# A nanobody against a Mesorhizobium PepSY domain-containing protein

The target is a PepSY domain-containing protein from Mesorhizobium sp. YM1C-6-2.

Target sequence: MTANPAPAQNFCAARAEMVKSLADKFKENPTAVGQIDGSAVIEVFVSEKGSWTILATDTNGQSCVVSAGEGFEFNVAALGEGA

Starting nanobody, numbered sequentially along the chain: EVQLVESGGGLVQAGGSLRLSCAASGFTDTVLFTTWYRQAPGKEREWVAAISSSGGTDYADSVKGRFTISRDNSKNTVYLQMNSLKPEDTAVYYCNVLTRDRGGLFYQYWGQGTQVTVSS

The structures and binding effects described here, however plausible, are computed predictions and have not been measured.

## The CDR3 core and nearby CDR1

Trial 1 combines F33H and R100F, and predicted binding is sharply reduced from the starting baseline. The binder's Phe33, in CDR1, rests against target Phe11, Ala13, Glu17 and Met18. Its Arg100, in CDR3, lies against target Phe26, forms a salt bridge with Glu28, and hydrogen bonds to Thr53 and the Trp52 backbone. The variant has no reliable pose. Histidine is more polar than phenylalanine, and phenylalanine cannot make arginine's polar bonds, so either substitution could be responsible.

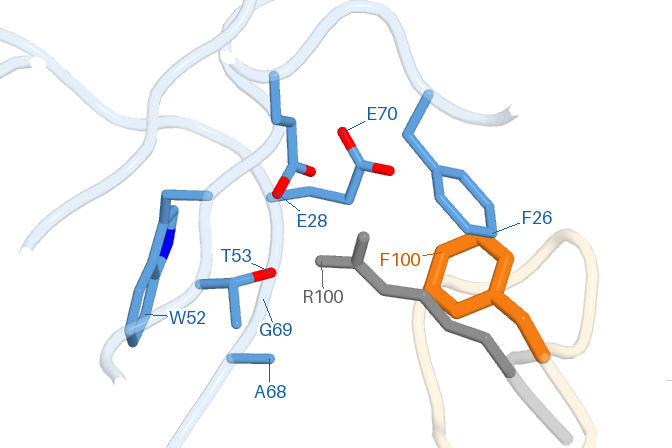
R100F overlaid on the baseline pose near target Phe26, Glu28, Trp52 and Thr53, with the old side chain gray, the new one orange and target residues blue. Each close-up shows one of several predicted models, with close polar atoms joined by dashes; the text counts only contacts that most of the models share.

Trial 2, L98E with G103H, is predicted to weaken binding greatly. Both positions are in CDR3, where Leu98 leans on target Phe11 and Gly103 only grazes target Gly69 and Glu70. The model cannot place this variant with confidence. A charged glutamate plausibly suits the aromatic ring poorly, though losing a flexible glycine may also matter.

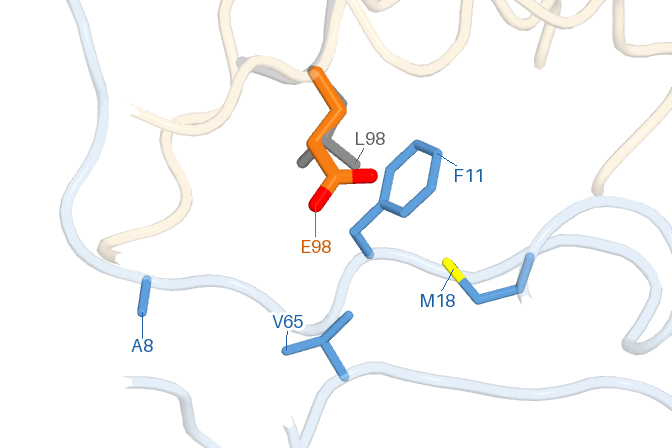
L98E beside target Ala8, Phe11, Met18 and Val65.

In trial 3, R100L alone is predicted to be very harmful, and no dependable pose remains. Leucine could in principle cover target Phe26, but it offers no charge for Glu28 and no side-chain hydrogen bonds for Trp52 or Thr53. This suggests that the site needs arginine's long reach and polar tip.

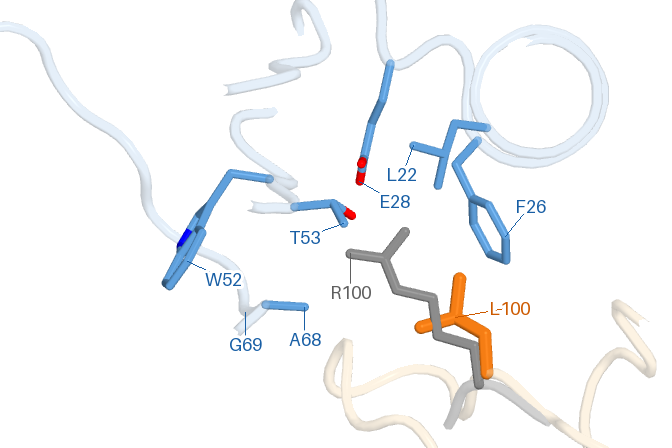
R100L overlaid on the baseline pose, with target Phe26, Glu28, Trp52 and Thr53.

Trial 4 pairs L98E with G103Y, and predicted binding falls steeply. The binding mode is uncertain with tyrosine at 103, as it is with histidine. The shared glutamate facing target Phe11 is a natural suspect, but both variants also replace the binder's Gly103 with a ring, so the cause is not isolated.

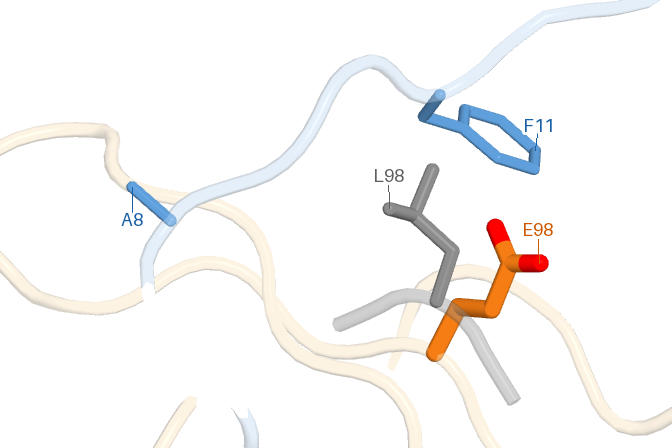
L98E next to target Ala8 and Phe11.

## The CDR3 flanks and the helix-facing loops

Trial 5 introduces G104A and Y109F, which together are predicted to strengthen binding. The binder's Gly104 only brushes target Ala68, Gly69 and Glu70, whereas alanine settles against Gly69. At the end of CDR3, Phe109 keeps tyrosine's contacts with target Ala3, Asn4 and Pro5, suggesting that the hydroxyl is dispensable. The added methyl group may fill a small gap or steady the loop, but neither substitution can take sole credit. Both enter the baseline.

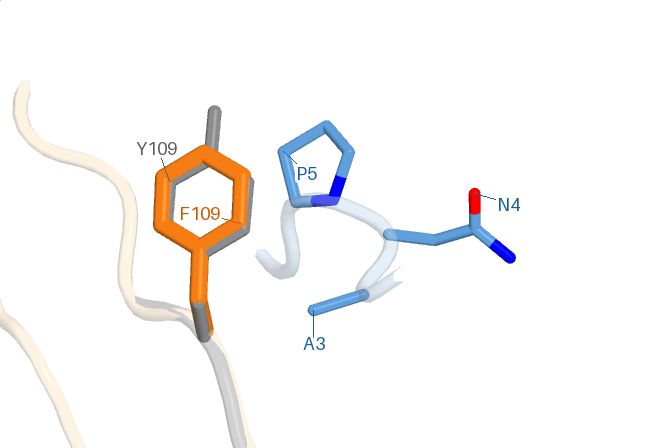
Y109F against target Ala3, Asn4 and Pro5.

With L32A and F106G in trial 6, predicted binding is greatly reduced. In the baseline, Leu32 of CDR1 touches target Phe26, and Phe106 of CDR3 covers target Thr53, Val65 and Ala68. The variant yields no trustworthy complex. Both substitutions strip away nonpolar surface, and glycine may also loosen CDR3; their shares of the loss are unknown.

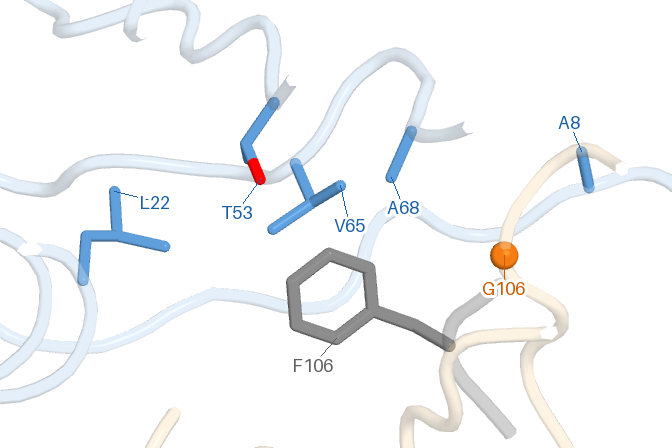
F106G with target Leu22, Thr53, Val65 and Ala68.

Trial 7 makes the single CDR2 substitution G56R, which is predicted to weaken binding severely. The binder's Gly56 sits just within reach of target Glu17, so arginine might seem well placed for a salt bridge, yet no convincing pose emerges. The contacts do not explain this. Possibly the turn needs glycine's backbone freedom or has no room for a side chain.

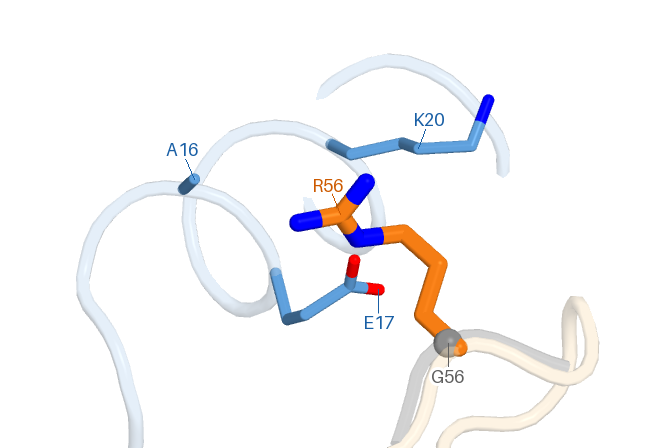
G56R overlaid on the baseline pose near target Ala16, Glu17 and Lys20.

Trial 8, L32I plus S52V, is predicted to be very harmful. The binder's Ser52, in CDR2, hydrogen bonds to Glu17 on the target's helix, which a valine side chain cannot do. Isoleucine stays nonpolar but branches closer to the backbone than Leu32, and may fit target Phe26 differently. With the pose unresolved, either explanation remains open.

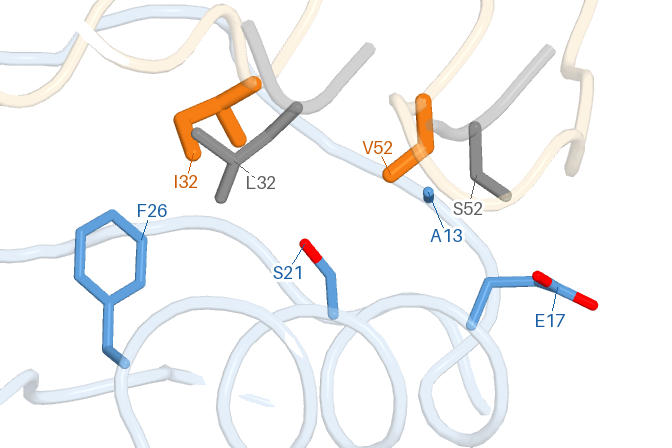
S52V and L32I with target Ala13, Glu17, Ser21 and Phe26.

## The target's N-terminal tail and the CDR3 loop

In trial 9, F109V is predicted to weaken binding greatly. The binder's Phe109 lies along target Ala3, Asn4 and Pro5, but valine makes no lasting contact. The binder's own N-terminus also loses its hold: Glu1 leaves target Thr2, and Val2 loses its backbone hydrogen bond to Ala3. CDR1 shifts, gaining contacts with target Ser21 and Lys25 through Asp29 and Leu32 while Thr30 leaves Lys25. A broad ring at 109 appears to help secure the target's tail.

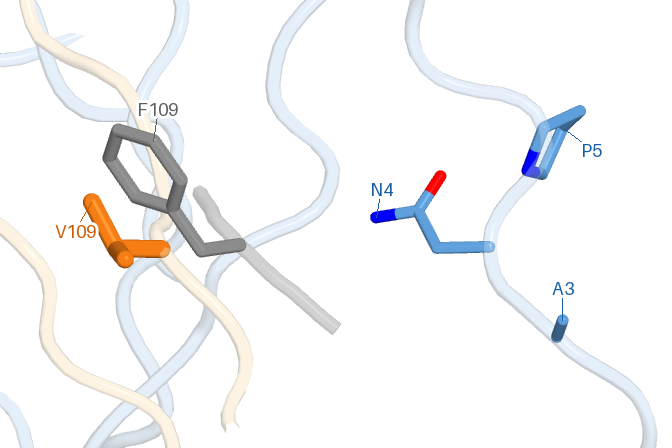
F109V beside target Ala3, Asn4 and Pro5.

Trial 10 brings R100Y and R102K, and predicted binding is much reduced, with no well-defined pose. The binder's Arg102 hardly reaches target Glu70, and lysine preserves its charge. R100Y is therefore the likelier cause: tyrosine can donate a hydrogen bond but cannot replace the salt bridge to target Glu28.

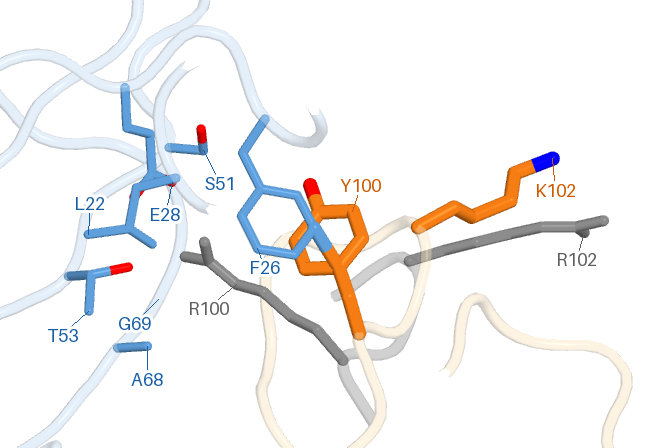
R100Y and R102K among target Phe26, Glu28, Ser51, Thr53 and Gly69.

F109W, in trial 11, is predicted to be helpful. Tryptophan meets the same target residues as phenylalanine: Ala3, Asn4 and Pro5. Elsewhere, the binder's Ser54 gains contact with target Lys20, and its Gln108 trades target Ala6 for Phe11. The larger ring plausibly covers the tail more fully, which fits the loss seen with valine. Trp109 joins the baseline.

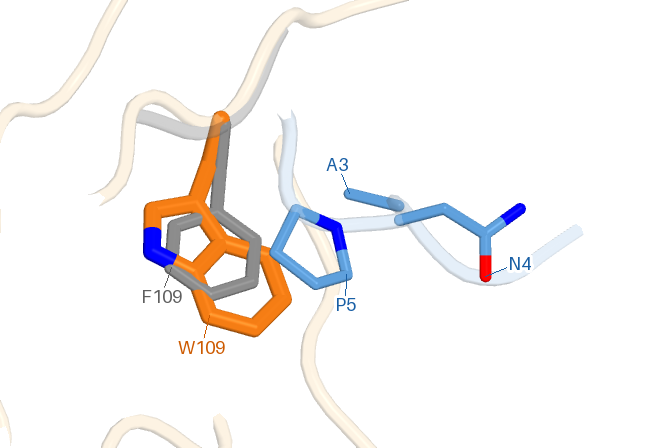
F109W along target Ala3, Asn4 and Pro5.

## The target's helix and adjoining strands

Trial 12 combines L32F and A104Q, and is predicted to weaken binding. The binder's Phe32 keeps leucine's contact with target Phe26 and adds Ser21 and Leu22, while Gln104 extends beyond target Gly69 to Ser51 and Glu70. However, CDR2 loosens from target Glu17, with Ser52 losing its close contact and Ser54 its hydrogen bond. The extra bulk at one or both positions may nudge the binder off a better fit.

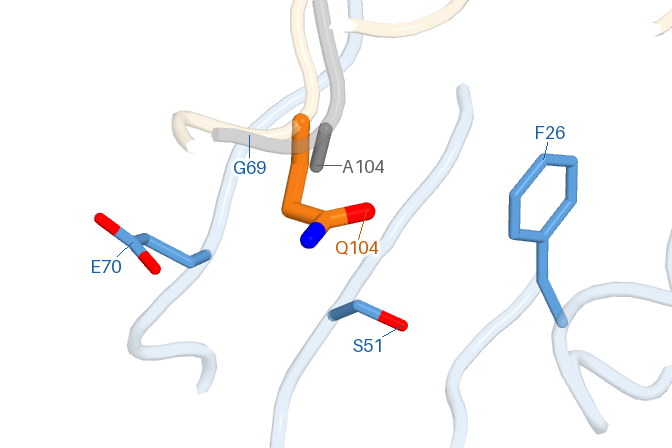
A104Q with target Ser51, Gly69 and Glu70.

Trial 13 tests L98W alone, and predicted binding drops sharply. Leucine's contact with target Phe11 gives way to a complex that cannot be modelled reliably. Tryptophan is also largely nonpolar, so the likely problem is size or shape: its rigid rings may not fit where leucine does.

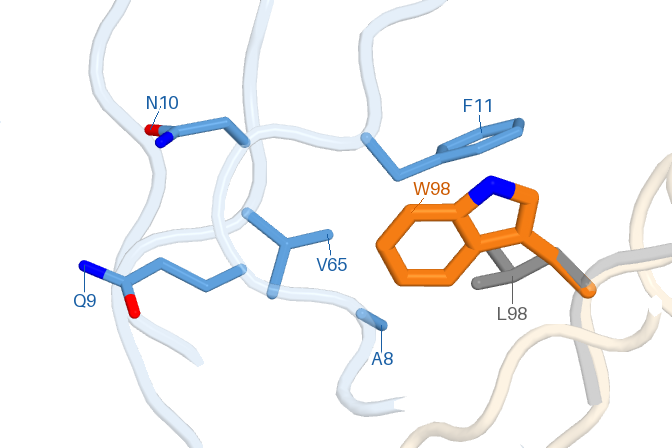
L98W overlaid on the baseline pose near target Ala8, Gln9, Phe11 and Val65.

In trial 14, G56V and L98V are together predicted to be very harmful, leaving the binder's placement uncertain. Valine at 98 may be too short to reach target Phe11. At 56, near target Glu17, it removes the same glycine that G56R does, so that substitution might account for the loss by itself.

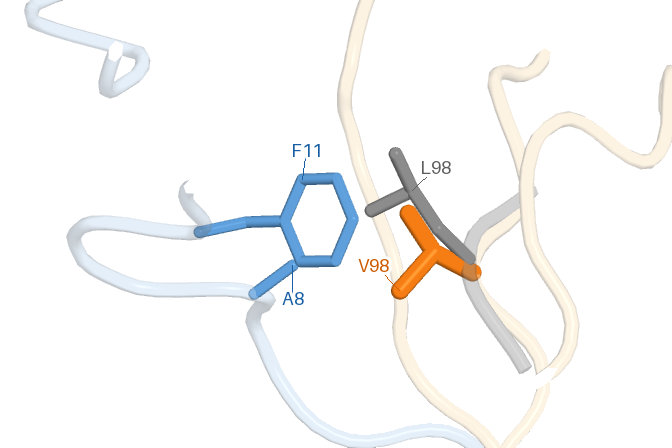
L98V facing target Ala8 and Phe11.

Trial 15 changes CDR2 with S53D and D58N, and predicted binding is improved. The binder's Ser53 only skims target Ser21 and Lys25, whereas aspartate hydrogen bonds to Ser21 and rests against Lys25, whose positive charge should suit it. Asn58 remains peripheral, near target Ala14 and now Glu17, though removing a negative charge there may ease repulsion. The binder's Gln108 also returns from target Phe11 to Ala6. The contacts point to Asp53, but it is not tested alone, and both substitutions are carried forward.

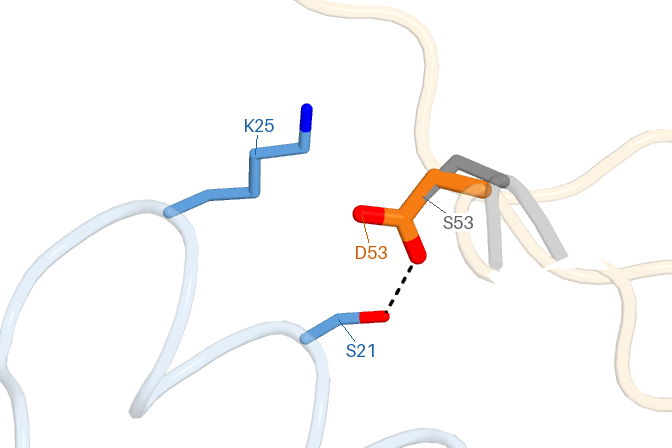
S53D beside target Ser21 and Lys25.

With F106W in trial 16, predicted binding is greatly reduced. Tryptophan retains phenylalanine's contacts with target Thr53, Val65 and Ala68 and adds Met18 and Leu22, while the binder's Asp53 gains a salt bridge to target Lys25. These gains do not explain the outcome. The larger ring may crowd the space between helix and strands; touching more residues need not mean fitting better.

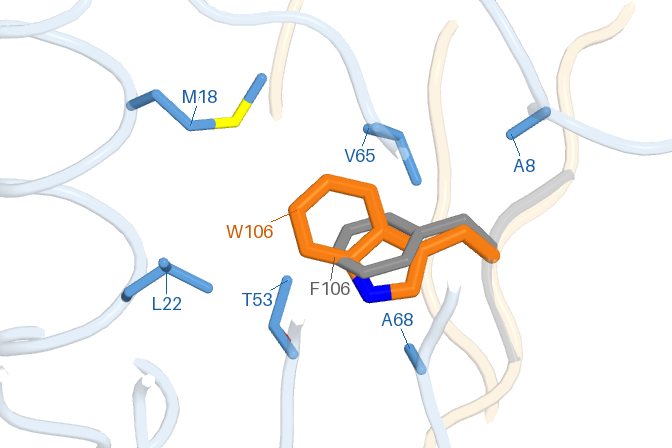
F106W among target Met18, Leu22, Thr53, Val65 and Ala68.

Trial 17, L32F with Q108F, is predicted to weaken binding severely, and no credible pose is found. In the baseline, Gln108 of CDR3 runs along target Ala6 and Ala8, pairs backbone to backbone with Ala6, and hydrogen bonds to the Pro7 backbone. Phenylalanine has no polar side-chain group to offer this loop. Phe32, near target Phe26, still allows a pose in trial 12, which casts more suspicion on Q108F without settling the matter.

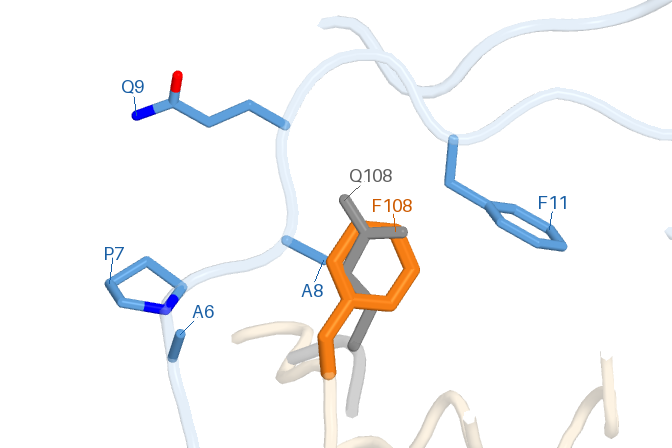
Q108F next to target Ala6, Pro7, Ala8 and Phe11.

Trial 18 pairs R100N with A104G and is predicted to be very harmful, with the pose again unresolved. Asparagine is polar but uncharged, and probably too short to link target Glu28, Trp52 and Thr53 as arginine does. Glycine gives up the methyl group that meets target Gly69 and Glu70, but the starting design tolerates it, so R100N is the likelier cause.

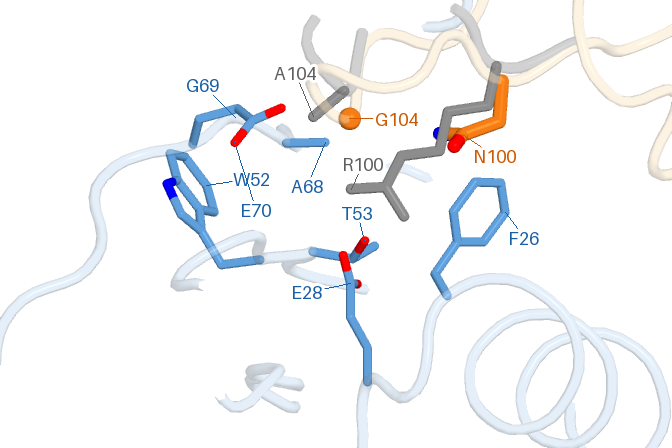
R100N and A104G overlaid on the baseline pose, with target Glu28, Trp52, Thr53, Gly69 and Glu70.

## The complete interface

The best design comes from trial 15 and carries S53D, D58N, G104A and Y109W relative to the start. Its predicted binding is greatly improved, and its interface is modelled with confidence.

Final nanobody: EVQLVESGGGLVQAGGSLRLSCAASGFTDTVLFTTWYRQAPGKEREWVAAISDSGGTNYADSVKGRFTISRDNSKNTVYLQMNSLKPEDTAVYYCNVLTRDRGALFYQWWGQGTQVTVSS

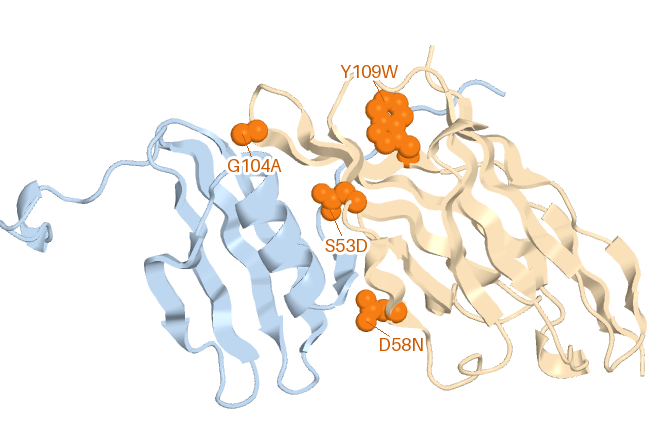
The whole final complex, with the target pale blue, the binder pale orange and side chains that differ from the start as orange spheres.

## What the target wants from a binder

The predictions favor a long, positively charged side chain at binder position 100, where arginine ties together target Phe26, Glu28, Trp52 and Thr53. Around it they favor nonpolar residues of matched size: Leu98 on target Phe11, Phe106 on Thr53, Val65 and Ala68, and a small Ala104 by Gly69. Leu32 and Phe33 extend this surface toward target Phe26 and Met18, though they are only changed alongside other positions.

Along the target's N-terminal tail, the predictions favor a large aromatic at binder position 109, with tryptophan the best of those tried, supported by hydrogen bonds from the binder's Val2 backbone and Gln108. On the helix, they favor short polar CDR2 side chains: Ser52 and Ser54 for target Glu17, and Asp53, introduced with Asn58, for target Ser21 and Lys25.

The substitutions to avoid, on these predictions, are those that replace the binder's Arg100 or Gly56, enlarge Leu98 or Phe106, or put a small aliphatic residue at 109. A negative charge at 98, extra bulk at 32, 103 or 104, and loss of the polar side chains at 52 or 108 are also suspect, although that evidence comes only from paired substitutions.